# Varying a minibinder against a DUF2794 protein

An arginine projects from a helix of the target, a DUF2794 domain-containing protein from Pseudomonadota, into a cluster of acidic side chains on a 65-residue minibinder. Beside it lie a hydrophobic patch and the edge of a β-strand. All structures and binding outcomes described here are computed rather than measured.

Target sequence: MRIITGSFETASSGKSSRRPRISYFSRPELQRILNVYARRVSDGEWRDYSIDHLEDGAFFSIYRSSHETPIYTIEKKRLKGSDRWIYTLSDRRKKIKSGTRLQDILDKLNALPKLVNN

Starting binder sequence: MRVRFRFPHGRKFVEIYLEFLPDPDPNGYALRAEYEEGGKLHREYFRSLEEFFEFMLDLMERLQQ

Predicted structure:
Amino acid sequence: MRIITGSFETASSGKSSRRPRISYFSRPELQRILNVYARRVSDGEWRDYSIDHLEDGAFFSIYRSSHETPIYTIEKKRLKGSDRWIYTLSDRRKKIKSGTRLQDILDKLNALPKLVNN
Amino acid sequence: MRVRFRFPHGRKFVEIYLEFLPDPDPNGYALRAEYEEGGKLHREYFRSLEEFFEFMLDLMERLQQ
């Protein structure tokens, strides 16, 4: 079996149609997110995560405990009608920061105060 | 300390349980990951969290095909 790494550009039959597109974090994006996660998990703040790749967005959810709702979520969504992305950091209550650069979102996450168990 | 990673595969989730090993380990391993794939339990050892993340990211890419 061969690993297929080429472009899958398929010539259409002369009709303009759009296929549904699933939103994905890229491998470099995931590596950068996970590096932030690793620092916080070693402090005991975060224990679980989940990744969801859906048509309406890609979501990275961070948990303190597997039995609770996520404490933070990073979402990656398409800007309507384009190939550009918007990244949003949220906690359980509100959106904290949005932007077009993932690193800005991660910098904000890194700047948040630590919450540790007593 | 034990940490769970979970990501979708088809209509199911793949769960990886990561455990930090006590020091010292004679072979230099710091982490053990356990997960089930194809009805079989897998156990892998890593010298660092970065090594585990590379393994996990490769697994995720393979499962997203």

In the starting model, binder Glu54, Asp58 and Glu61 form salt bridges with that arginine, Arg27. The same binder helix lays Phe53, Met56 and Leu57 over the patch around target Leu34, while the binder's first strand meets target Asp48 and Tyr49. Each variant is made from, and compared with, the parent sequence, meaning the best design so far.

## The acidic side of the binder helix

E54D is predicted to be tolerated. The shorter aspartate keeps the salt bridge to target Arg27 but loses glutamate's hydrogen bond to Gln31, and the binder sits differently. That hydrogen bond appears dispensable, but with nothing gained, Glu54 stays.

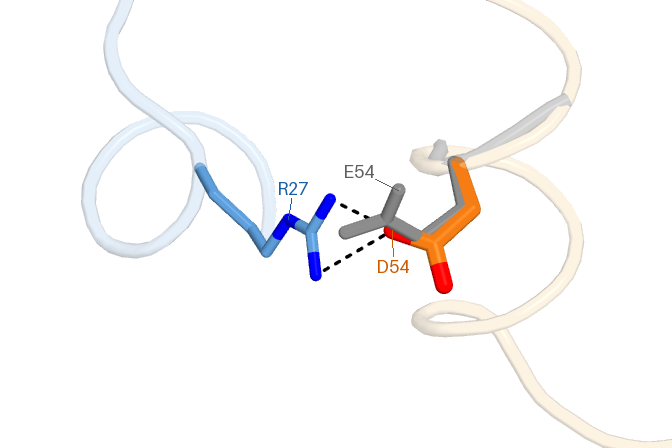
E54D beside target Arg27, with the old binder laid onto the new pose, the old side chain gray, the new one orange and the target blue. Throughout, dashed lines are the polar contacts of just the one model drawn; a bond that most other predictions lack is treated as absent in the text.

D58Y comes out behind in the prediction and is dropped. Asp58 pairs with target Arg27, whereas the tyrosine variant has no reliable placement on the target. Exchanging a compact negative charge for a neutral ring probably removes a useful attraction.

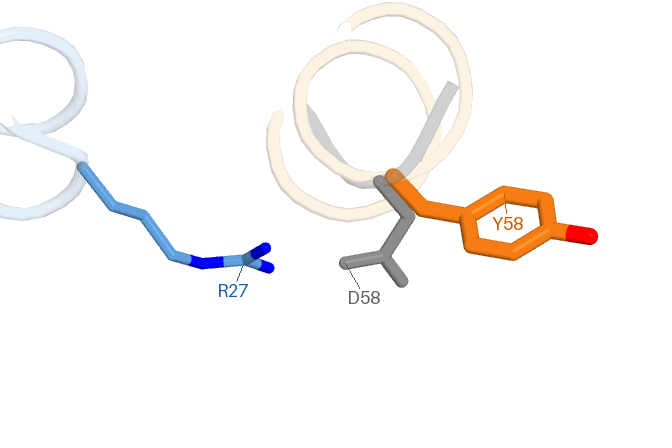
D58Y near target Arg27, with the variant laid onto the earlier design's pose.

## The binder sheet and neighboring helix positions

With R4N, predicted binding is improved. Arg4, on the first strand, forms a salt bridge with target Asp48. Asparagine gives this up but keeps the packing and backbone hydrogen bond there, and adds backbone pairing with target Tyr49. Binder Pro8 also comes against target Asp52. Better strand pairing may be worth more here than the charge pair. R4N enters the parent sequence.

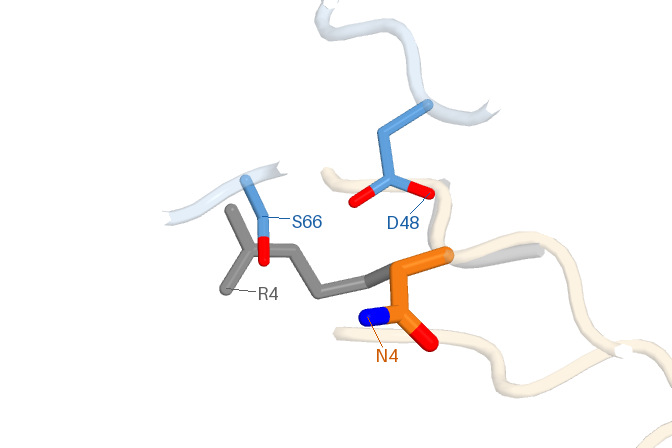
R4N with target Asp48 and Ser66, the old binder superimposed on the new pose.

K12Y+F13W+F53Y is predicted to be severely damaging and is discarded. On the parent's second strand, Lys12 has no consistent target contact and Phe13 only grazes Asp52, while helix residue Phe53 rests on target Leu34 and Ala38. The variant yields no trustworthy complex. Burying a tyrosine hydroxyl in that nonpolar patch could be costly, but the effects of the substitutions cannot be separated.

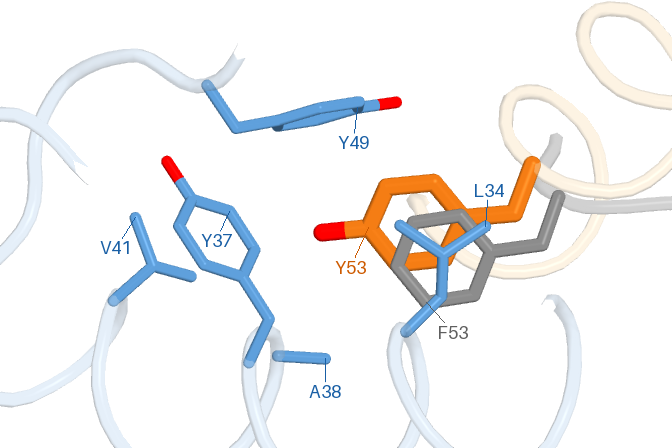
F53Y among target Leu34, Tyr37, Ala38, Val41 and Tyr49.

E36H leaves predicted binding essentially unchanged. Neither glutamate nor histidine at this third-strand position engages the target consistently, which may explain the indifference. Some packing disappears elsewhere, including that of binder Pro8 on target Asp52, without an evident cost. The parent sequence keeps Glu36.

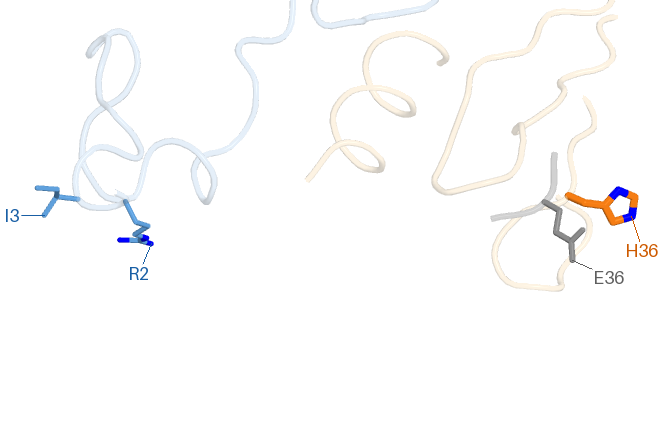
E36H shown with target Arg2 and Ile3.

The variant E36K+F53N+L57P is far less likely to bind, by the model, and is set aside. Glu36 has no steady partner, but Phe53 covers target Leu34 and Ala38, and Leu57 nestles among Arg27, Leu30, Gln31 and Leu34. No dependable bound arrangement emerges afterward. Asparagine removes hydrophobic surface and proline tends to break helices, so either could contribute, and the charge reversal cannot be excluded.

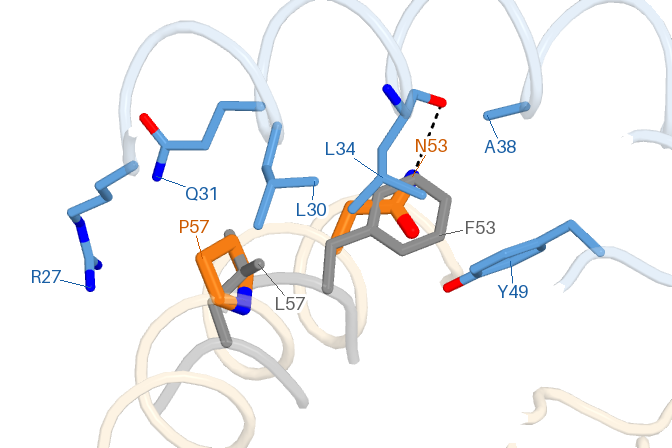
L57P and F53N with target Arg27, Leu30, Gln31, Leu34, Ala38 and Tyr49.

## The start of the first strand

F5I is expected to enhance affinity. Phe5 lies against target Tyr49, whereas isoleucine only brushes Ile51, and the binder shifts. Binder Arg2 now makes backbone hydrogen bonds with target Asp48 and Tyr49, and binder Met1 reaches Tyr37. In exchange, Asn4 lets go of target Asp48, and Arg6 loses its backbone pairing with Tyr49. β-branched residues such as isoleucine suit strands, but the contacts alone do not explain the gain. F5I is carried forward alongside R4N.

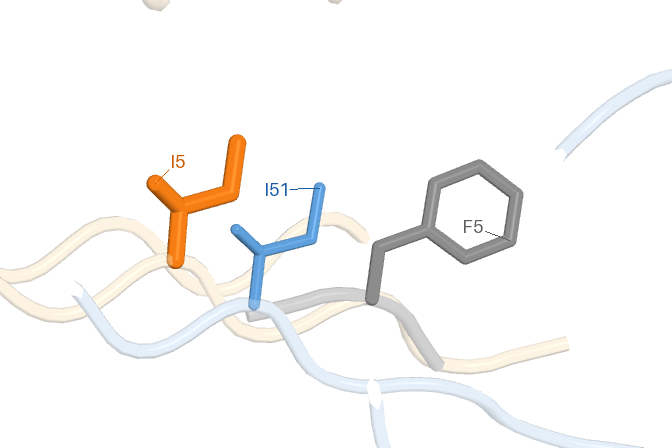
F5I near target Ile51, with the old binder laid onto the new pose.

R2K comes out level in the prediction. Lysine preserves the backbone hydrogen bonds that binder Arg2 makes to target Asp48 and Tyr49, and adds packing and a hydrogen bond at Ser66. The backbone seems to matter more here than the choice of basic side chain. The substitution is not kept.

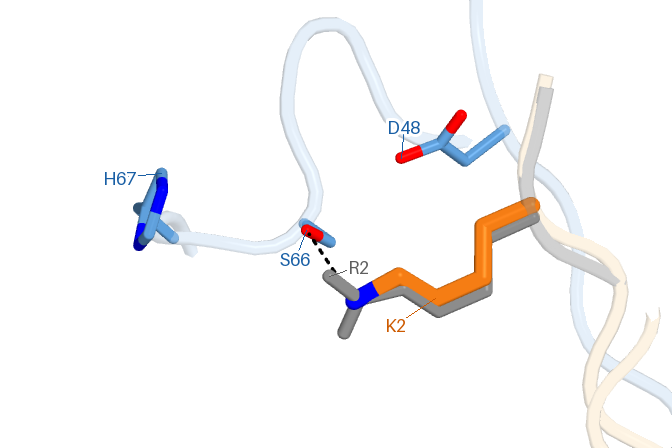
R2K alongside target Asp48, Ser66 and His67.

For M1V+H9Y+L57Y, predicted binding is sharply reduced, so the parent sequence stands. Beforehand, binder Met1 touches target Tyr37, His9 has no persistent contact, and Leu57 fits against the target helix. Afterward, the model cannot place the binder with confidence. Tyrosine may be too bulky for the site of Leu57, although the strand substitutions could also be responsible.

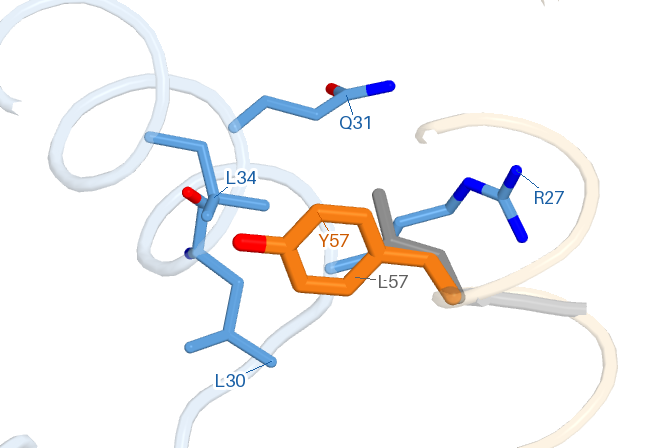
L57Y with target Arg27, Leu30, Gln31 and Leu34, the variant overlaid on the earlier design's pose.

## Between the target's helix and strand

M56W falls far behind in the prediction and is rejected. Met56 extends from the binder helix to target Leu34, Tyr49 and Ile51, and with tryptophan no convincing complex forms. A flexible methionine can follow the shape of this junction, while a large, rigid indole probably cannot. Being hydrophobic does not guarantee a fit.

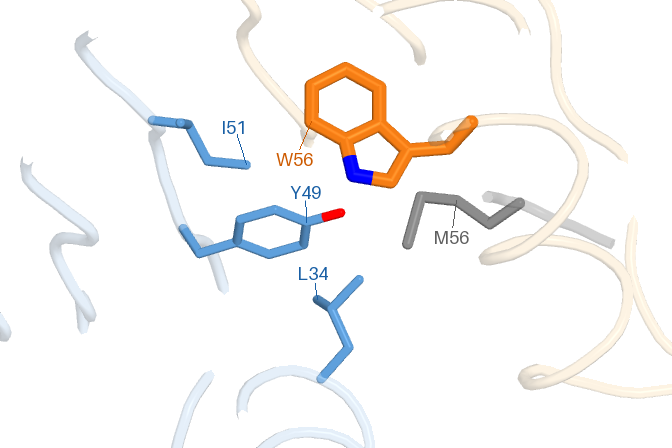
M56W among target Leu34, Tyr49 and Ile51.

The model treats F7S as tolerated. Phe7, on the first strand, leans on target His53, which serine hardly reaches. Binder Gln64 gains a hydrogen bond to that histidine, while Arg6 loses one to target Ser50. The ring appears unnecessary in this pose, or its loss is offset. Phe7 remains in the parent sequence.

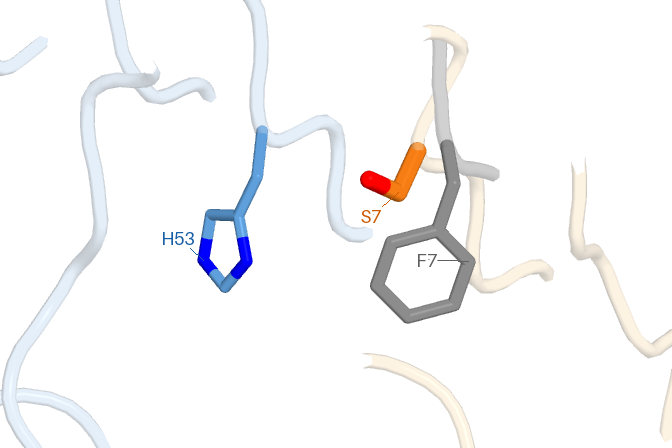
F7S beside target His53, the old binder superimposed on the new pose.

D58E is expected to reduce affinity greatly and is not adopted. The parent's Asp58 forms a salt bridge with target Arg27; glutamate has the same charge, yet the variant has no credible docking position. Together with D58Y, this suggests that aspartate's short reach matters as well as its charge. The contacts do not explain why the penalty is so large.

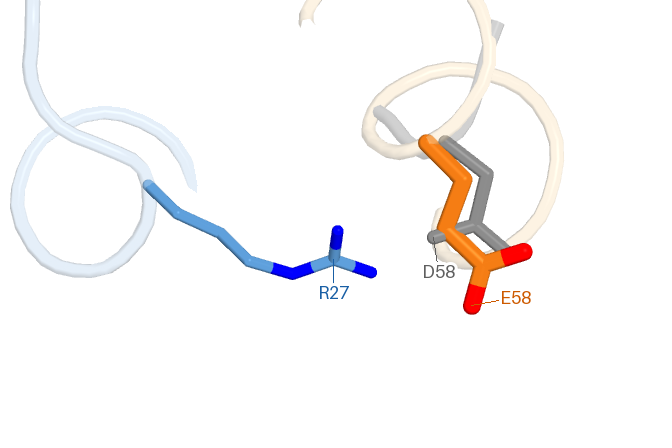
D58E near target Arg27, with the variant laid onto the earlier design's pose.

L57W is predicted to be highly damaging. Leucine sits among target Arg27, Leu30, Gln31 and Leu34, whereas tryptophan leaves the binder without a reliable pose. This variant isolates position 57 and suggests that there is little room for a large ring, which is consistent with the combination containing L57Y. Leu57 stays.

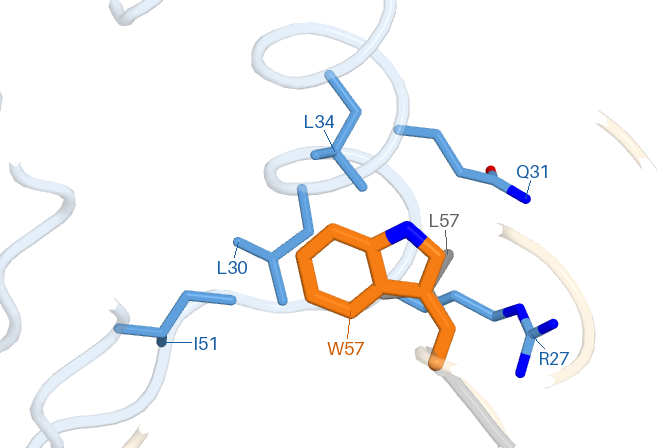
L57W with target Arg27, Leu30, Gln31, Leu34 and Ile51, the variant overlaid on the earlier design's pose.

Predicted binding is about the same with M60L. On the binder helix, Met60 contacts target Leu30 and Ile51, while leucine meets His53 instead, and binder Gln64 gains a hydrogen bond to His53. One set of contacts seems to replace another of similar value, and the parent sequence is retained.

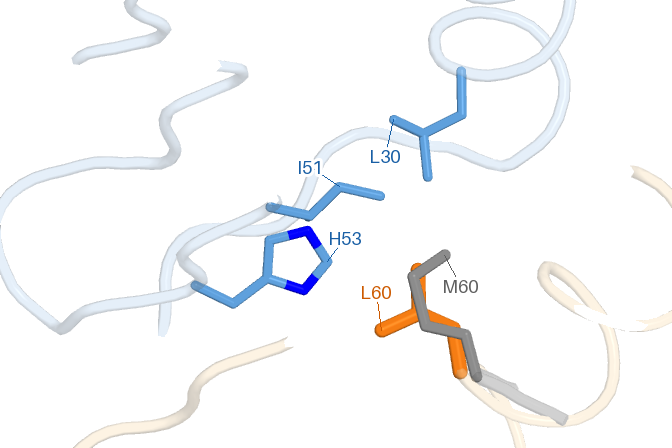
M60L with target Leu30, Ile51 and His53.

## Along the target strand toward His53

P8R comes out far ahead in the prediction. Pro8, on the first strand, touches target Ile22. Arginine instead pairs its backbone with target Ile51 and His53, lies against Asp52 and Leu54, and forms a salt bridge with Asp52. The binder shifts again: Val3 meets target Arg47, Asn4 regains its backbone hydrogen bond to Asp48, and Ile5 settles on Tyr49. Binder Met1 leaves Tyr37, and binder Arg2 loses its backbone bonds to Asp48 and Tyr49.

Proline lacks the amide hydrogen used in strand pairing, so replacing it plausibly lets the shared sheet extend. Arginine also complements the nearby negative charge, and this variant cannot distinguish the two effects. P8R joins the parent sequence.

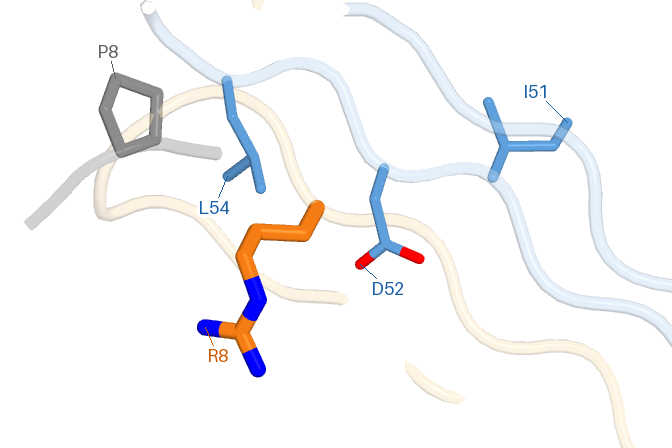
P8R with target Ile51, Asp52 and Leu54, the old binder laid onto the new pose.

M60L, made in this new background, is again predicted to be tolerated. Methionine now contacts target Ile51; leucine keeps that contact and adds His53, while binder Phe7 loses its own contact with His53. The exchange appears even, and Met60 is kept.

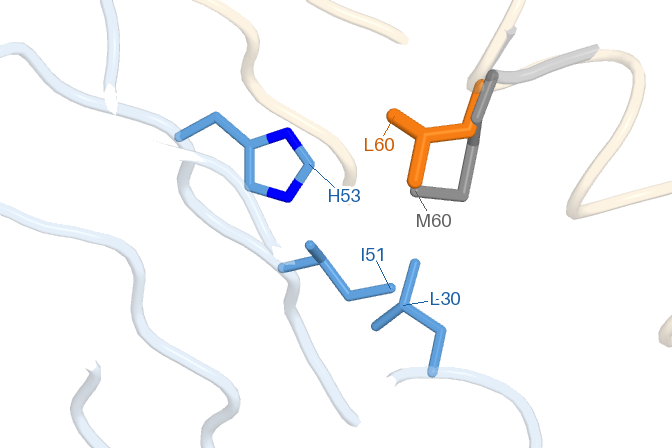
M60L shown beside target Leu30, Ile51 and His53.

R2I+F7L+Q64M is predicted to be advantageous and is carried forward. Binder position 2 only skims target Arg47 and Asp48, as either arginine or isoleucine. Leu7 keeps phenylalanine's contact with target Ile51 but not His53. On the helix, Met64 trades glutamine's hydrogen bond to His53 for packing against target Tyr24. Elsewhere, binder Arg6 gains a hydrogen bond to target Ser66, and binder Tyr17 meets the target's Met1 and Arg2. Methionine often packs well on aromatic rings, which may help, but no single substitution can be credited.

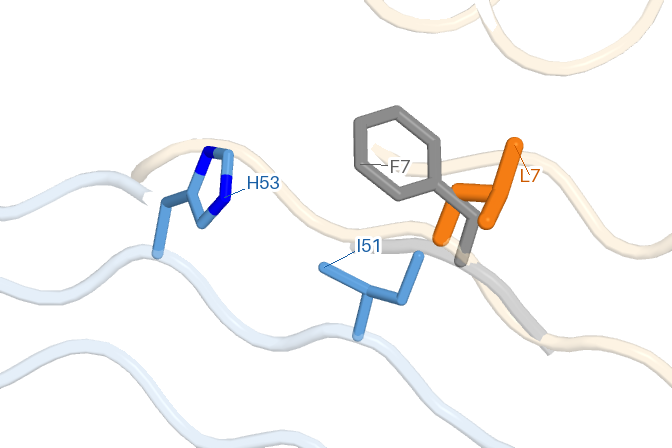
F7L with target Ile51 and His53.

## The whole interface

The best design overall is R2I+R4N+F5I+F7L+P8R+Q64M. By the model, it is far more likely to bind than the starting binder, and its interface is predicted with confidence.

Final binder sequence: MIVNIRLRHGRKFVEIYLEFLPDPDPNGYALRAEYEEGGKLHREYFRSLEEFFEFMLDLMERLMQ

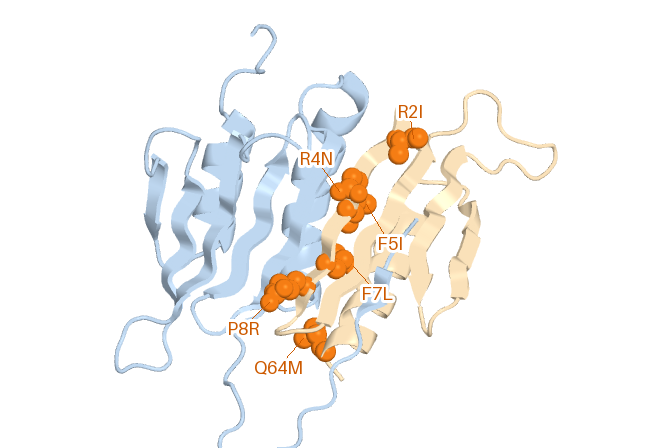
The whole final complex, with the target pale blue, the binder pale orange and side chains that differ from the start as orange spheres.

The predictions favor a binder whose first strand pairs along the target from Tyr49 to His53, through the backbones of Asn4, Arg6, Arg8 and the adjoining Gly10. They prefer asparagine to arginine at position 4, and isoleucine to phenylalanine at position 5. At position 8 they strongly prefer arginine to proline, probably for its free backbone amide and its long, positive side chain near target Asp52. Binder positions 2, 7 and 36 look more permissive.

On the binder helix, the favored design covers the patch around target Leu34 with Phe53, a flexible Met56 and an aliphatic Leu57. Methionine or leucine serves at position 60, and Met64 reaches target Tyr24, though its separate value is unknown. Acidic residues at 54, 58 and 61 surround target Arg27, with either acid accepted at 54 but aspartate preferred at 58.

The predictions argue against tryptophan at 56 or 57 and against glutamate or tyrosine at 58. They also caution against asparagine or tyrosine at 53 and proline or tyrosine at 57, although that evidence comes only from combined substitutions. Overall, they favor extended strand pairing beside a helix that keeps its acidic cluster and adds no bulk to its central hydrophobic contacts.